The target was a bacterial reactive intermediate/imine deaminase, and the site was a patch of its surface loops. The binder was a helical minibinder of 94 residues. All the structures and binding outcomes here were predicted by computation, not measured.

Target sequence: MGGQEKECPHQKKVIKLKGTDISELPFSPAIKIGDWLFLSGNIGTDPSTGKLAEGIEAQTRQVLENLGALLKEAGMSYENVAKVTVYLTDIKDYDALNKVYKEYFPSERPARAVVEVHELVRGAKVEISMIAMKCSCPTEKKEHTKE

Starting binder: IYERIRALLRQSPKAPELVRLINQFEAVIAELRAVKAEIAAKGSASPADRKRDLEVYNQAADLAEQIDKGLKGEPALRERVRELMAQIIARFLQ

The two are predicted to dock like this:
Amino acid sequence: MGGQEKECPHQKKVIKLKGTDISELPFSPAIKIGDWLFLSGNIGTDPSTGKLAEGIEAQTRQVLENLGALLKEAGMSYENVAKVTVYLTDIKDYDALNKVYKEYFPSERPARAVVEVHELVRGAKVEISMIAMKCSCPTEKKEHTKE
Amino acid sequence: IYERIRALLRQSPKAPELVRLINQFEAVIAELRAVKAEIAAKGSASPADRKRDLEVYNQAADLAEQIDKGLKGEPALRERVRELMAQIIARFLQ
Repeated sequence: MGGQEKECPHQKKVIKLKGTDISELPFSPAIKIGDWLFLSGNIGTDPSTGKLAEGIEAQTRQVLENLGALLKEAGMSYENVAKVTVYLTDIKDYDALNKVYKEYFPSERPARAVVEVHELVRGAKVEISMIAMKCSCPTEKKEHTKE
Repeated sequence: IYERIRALLRQSPKAPELVRLINQFEAVIAELRAVKAEIAAKGSASPADRKRDLEVYNQAADLAEQIDKGLKGEPALRERVRELMAQIIARFLQ
């Protein structure tokens, strides 16, 4: 029986941006287990320069774009995000964060926690992590409508 | 990867300046790797170690930003350079 070995659907799979080398990192950018995606915390750095965006609104936008790129790599989008955790270094940035956040989650928004922390890596004002899921069930609606 | 970036930068009218910048960037990345190796050999990072790591990282990011801005008049070339730079930068993000 030489054939293809069947991959266990619950075995974790590392998700990273194409072409990147993460072998020196002590974590994965994201982990996929079955239909679920667990994204590491991310900050608002431009991926092509490493430069941290200036100010809470620009940093929020950049971090959400960075997480969006990982979602896309996993075959998902913002619509698949179930849980968001936000870390701020200043809770007074809450309204400014929400202004940008609502552009990415305009409806059917994920569950969310927002907390203030003493400090974030590289002096970031915001860090965000996510859990996402995209069902791979057979398209029951297609089968139903074809009846 | 740096040789591919240099080849692309040589297509720019600003090649002498941009090539100098990528050479400086490569040297600063080598310094950053050395700083991280020294910290790893100690087993932990002191506040001074964290400060030095951040300072060297920011030097690299500033050089990368100067290259990127230097290409804004050449959007097709800029996109290709940004893709290659992202591969280098990803090793040190987060």

The site comprised target residues G19 to L25, with acidic D21 and E24, the loop from T45 to K51, and R122. The binder faced them mainly with helices 3 and 4. Every substitution below was in the binder, and each variant was built on and compared with the best design so far, which I'll call the template.

If I had to sum up the prediction for I89Y in a word, it'd be neutral. On helix 4, I89 rested against target T49. Tyrosine also reached S48 and G50 and hydrogen bonded to the T49 backbone, while binder M85 picked up S48. The extra contacts brought no clear benefit, so isoleucine stayed.

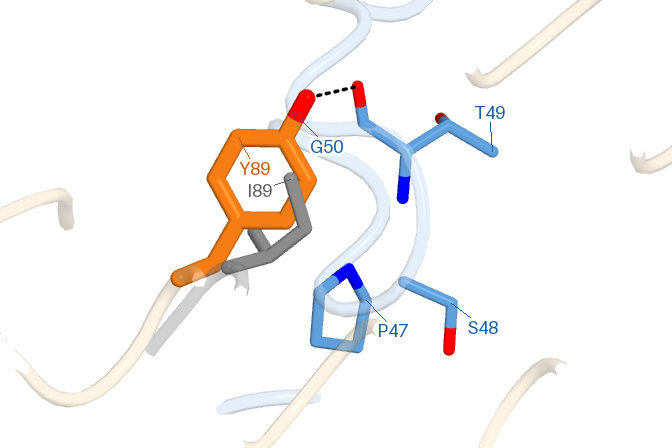
I89Y beside target P47, S48, T49 and G50, with the old side chain gray, the new one orange and target residues blue. The close-ups each come from a single predicted structure, whose polar contacts are dashed; some don't hold up in repeat predictions, and the text doesn't count them.

With Y2F, predicted binding improved over the template. Neither ring at this helix 1 position made lasting contact with the target. Elsewhere, binder I89 gained target P47, binder Q94 traded target F27 for L25, and binder F92 lost a backbone hydrogen bond to target R122. Removing the hydroxyl may have acted indirectly, but the contacts don't settle how. Y2F was carried forward.

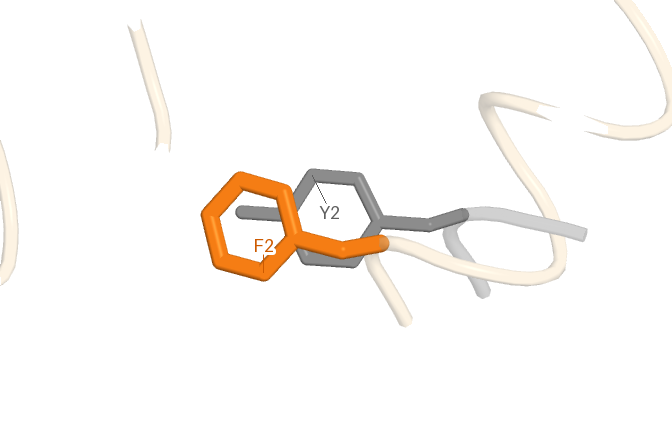
Y2F, with no target residue near enough to draw.

Following A61V, Q87S and A90F together, predicted binding was sharply reduced. V61 on helix 3 still met target G50 and K51. On helix 4, S87 only grazed the target, and F90 added target L17 to its T20 contact. However, binder Y57 lost its packing against target G50, binder D62 lost its salt bridge to target K51, and binder R82 changed how it hydrogen bonded to target S48. Added bulk may have shifted the helices, though I can't blame any single substitution.

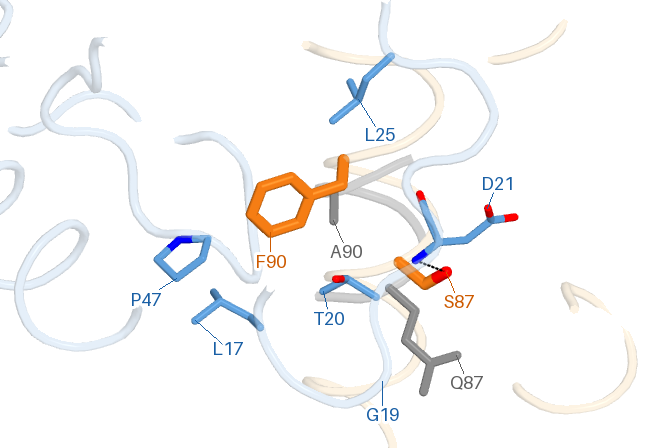
A90F and Q87S near target L17, G19, T20, D21, L25 and P47.

The variant with R33K, A61H and L93A was probably a much worse binder, going by the prediction. In the template, R33 on helix 2 paired with target E24, A61 lay against target G50 and K51, and L93 in the tail made a backbone hydrogen bond to target R122. The variant could not be placed reliably, leaving no new contacts to read. Crowding by histidine is one possible cause.

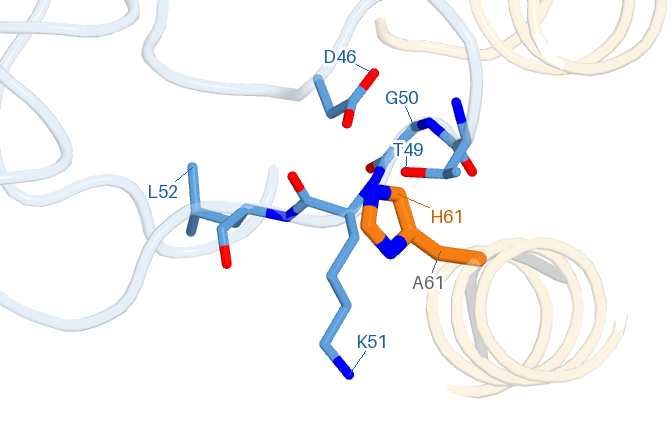
A61H overlaid on the earlier design's pose, near target D46, T49, G50, K51 and L52.

My short verdict on Y57E, E65N and R82L would be far worse in predicted binding. Binder Y57 had packed against target G50 and R122 and hydrogen bonded to the G50 backbone, while binder E65 and R82 had formed salt bridges with target K51 and D46, respectively. No dependable complex emerged, plausibly because the ring and both charge pairs went at once.

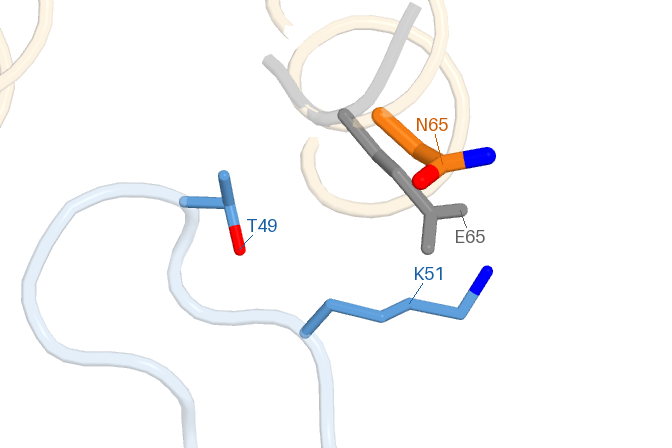
E65N from the combined variant, overlaid on the earlier design's pose beside target T49 and K51.

With E65N alone, modelled binding deteriorated versus the template. The asparagine on helix 3 still touched target K51 but, being uncharged, lost the salt bridge. That suggests the charge mattered. The drop was smaller than in the previous variant, so Y57E, R82L or both had probably added damage there.

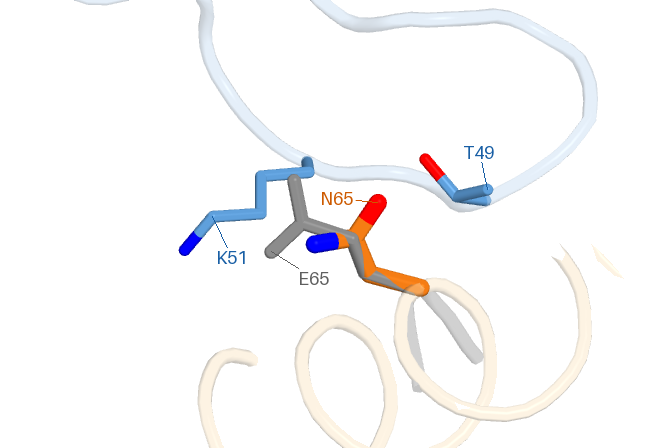
E65N beside target T49 and K51.

Following A64V, computed binding to the target was greatly reduced. A64 on helix 3 had sat against target T49, and the valine variant had no trustworthy placement. My reading is that the loop came too close to accommodate a branched side chain, though valine's lower helix propensity could also have contributed.

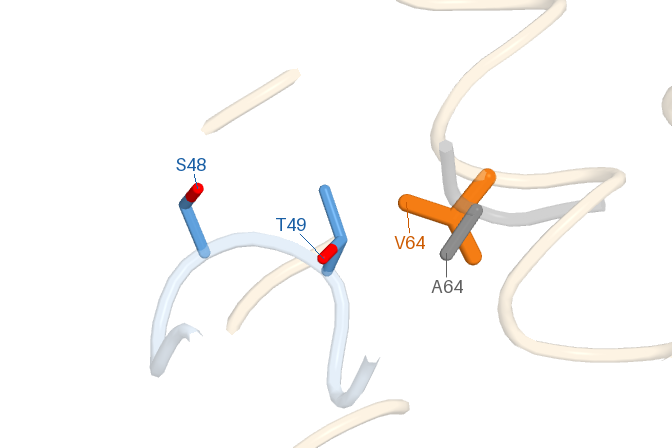
A64V next to target S48 and T49.

Combining D53E, A61L and E65I gave what was predicted to be a far poorer binder. Along helix 3, D53 had paired with target R122, A61 had lain against target G50 and K51, and E65 had paired with that lysine. The new arrangement was too uncertain to interpret. Losing the E65 charge and enlarging A61 are both reasonable suspects, but their effects weren't separated.

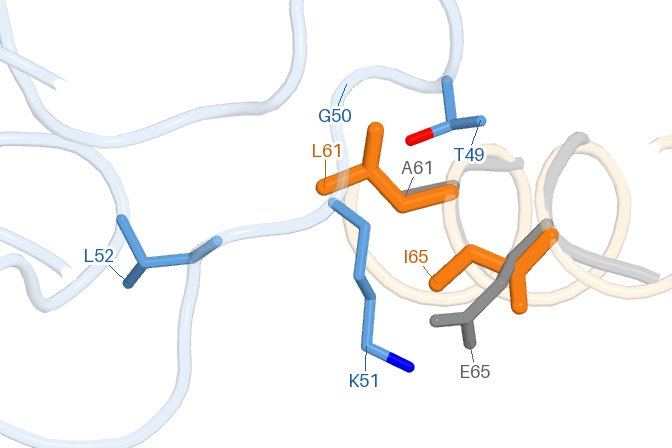
A61L and E65I overlaid on the earlier design's pose, near target T49, G50, K51 and L52.

In a word, the predicted effect of F92Y was neutral. Either ring, near the end of helix 4, only brushed target E24, so the added hydroxyl apparently found little to do. The template was unchanged.

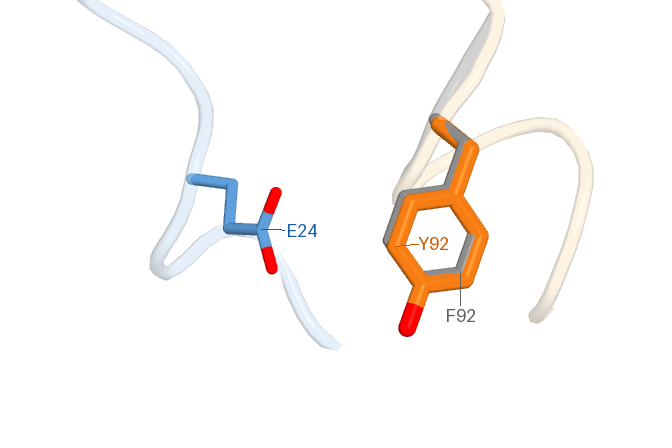
F92Y near target E24.

With L54Q, computed binding improved over the template. Leucine on helix 3 had packed against target R122, and glutamine kept that contact while adding a hydrogen bond. An amide can lie along an arginine and also accept a hydrogen bond from it, which likely explains the gain. L54Q joined Y2F in the template.

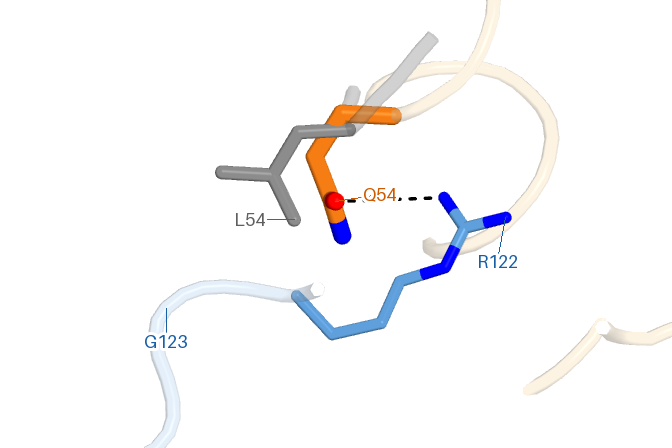
L54Q beside target R122 and G123.

Following D53Y, expected binding was reduced. The aspartate's salt bridge to target R122 gave way to a glancing tyrosine contact. Binder R33 also lost its bridge to target E24, and although binder K36 no longer sat near the like charge of R122, that apparently didn't compensate. The arginine seemed better served by an acid here.

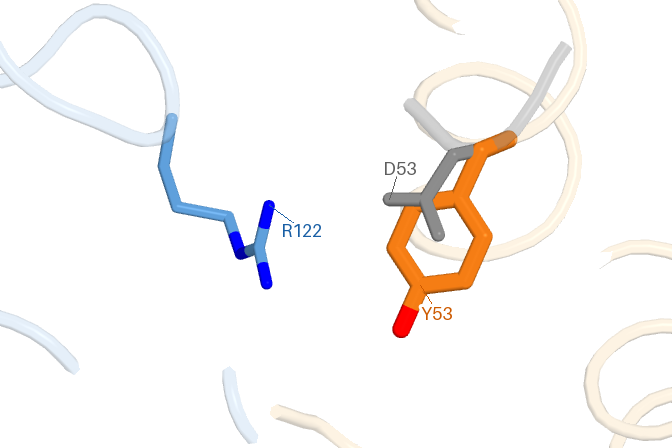
D53Y beside target R122.

R91K was probably a neutral change, as modelled. The arginine on helix 4 had formed salt bridges with target D21 and E24, whereas lysine kept only the bridge and packing with D21. The E24 bridge therefore looked dispensable at this position, but the substitution wasn't adopted on this result.

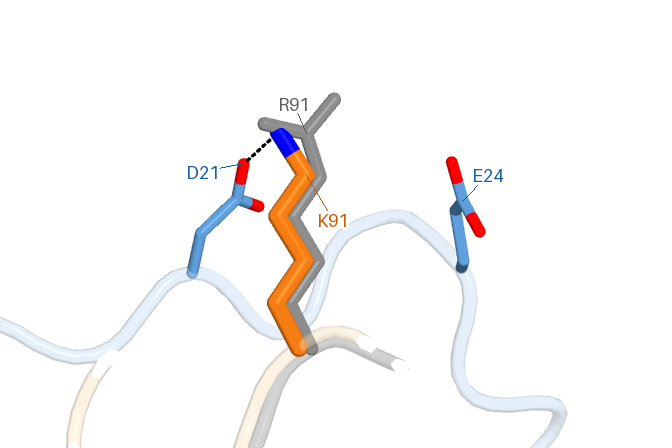
R91K near target D21 and E24.

If I had to give I89V, R91K and F92Y together one word, the prediction would make it better. V89 kept isoleucine's contacts with target P47, S48 and T49. K91 bridged to target D21 and packed against E24 without bridging to it, and Y92 touched E24 more lightly than phenylalanine had in this template. Those contacts don't explain the gain. R91K and F92Y had each been neutral, but I89V was never tried alone, so the credit belongs to the combination. All three entered the template.

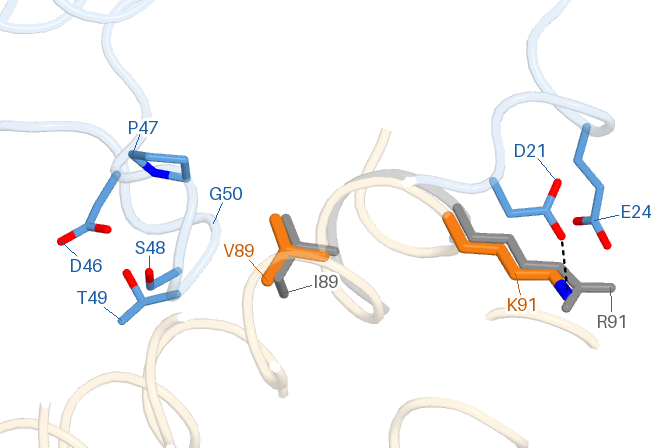
I89V and R91K with target D21, E24 and the stretch from D46 to G50.

With Q54W, D62Y and M85Y, predicted binding deteriorated badly versus the template. Binder Q54 had hydrogen bonded to target R122, D62 had paired with target K51, and M85 had skimmed target S48. With large aromatics in their place, no credible complex was found. Lost polar pairing and crowding could both have played a part.

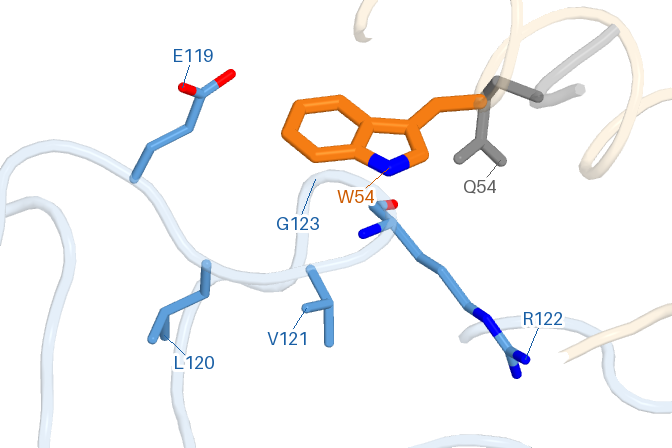
Q54W beside target E119, L120, V121, R122 and G123.

Following Q54V, Y57H and A64M, modelled binding fell steeply, and the binder's position was left uncertain. Valine could not supply the glutamine side chain's hydrogen bond to target R122, histidine may not have reached target G50 as tyrosine had, and methionine put bulk opposite target T49. That last point fits the A64V result, although this variant didn't isolate it.

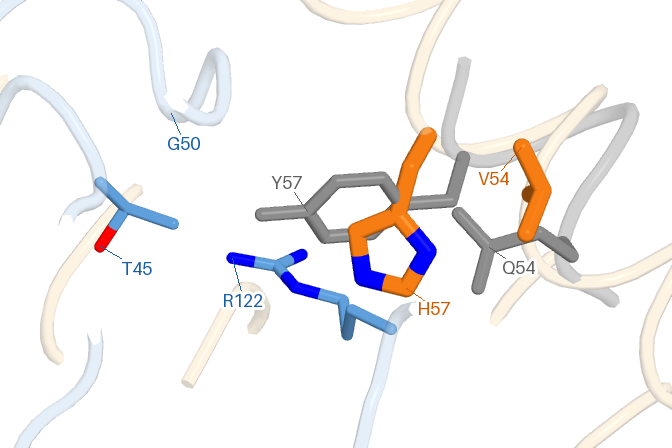
Y57H and Q54V near target T45, G50 and R122.

The best design overall carried Y2F, L54Q, I89V, R91K and F92Y. It was predicted to bind far better than the start, with a confidently modelled interface.

Final binder: IFERIRALLRQSPKAPELVRLINQFEAVIAELRAVKAEIAAKGSASPADRKRDQEVYNQAADLAEQIDKGLKGEPALRERVRELMAQIVAKYLQ

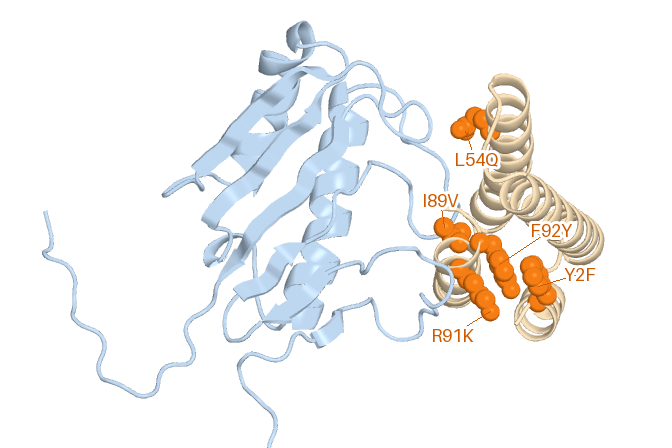
The final complex, with the target pale blue, the binder pale orange and the side chains that differ from the start as orange spheres.

For this target, the predictions favored polar partners for its exposed charges. Target R122 was met by an acid at binder position 53 and an amide at 54, and target K51 by acids at 62 and 65. Single substitutions supported the choices at 53, 54 and 65. Binder R33, R82 and K91 paired with target E24, D46 and D21, respectively, and either arginine or lysine served at 91.

Against the target loop from P47 to K51, the favored surface had tyrosine at binder position 57, alanines at 61 and 64, and a compact hydrophobic residue at 89, where tyrosine was also tolerated. Phenylalanine was preferred to tyrosine at position 2, away from the interface. On these predictions, I'd avoid enlarging A64 or removing the charge from D53 or E65. I'd also be wary of enlarging A61 or replacing Y57 or R82, though that evidence came only from combined substitutions.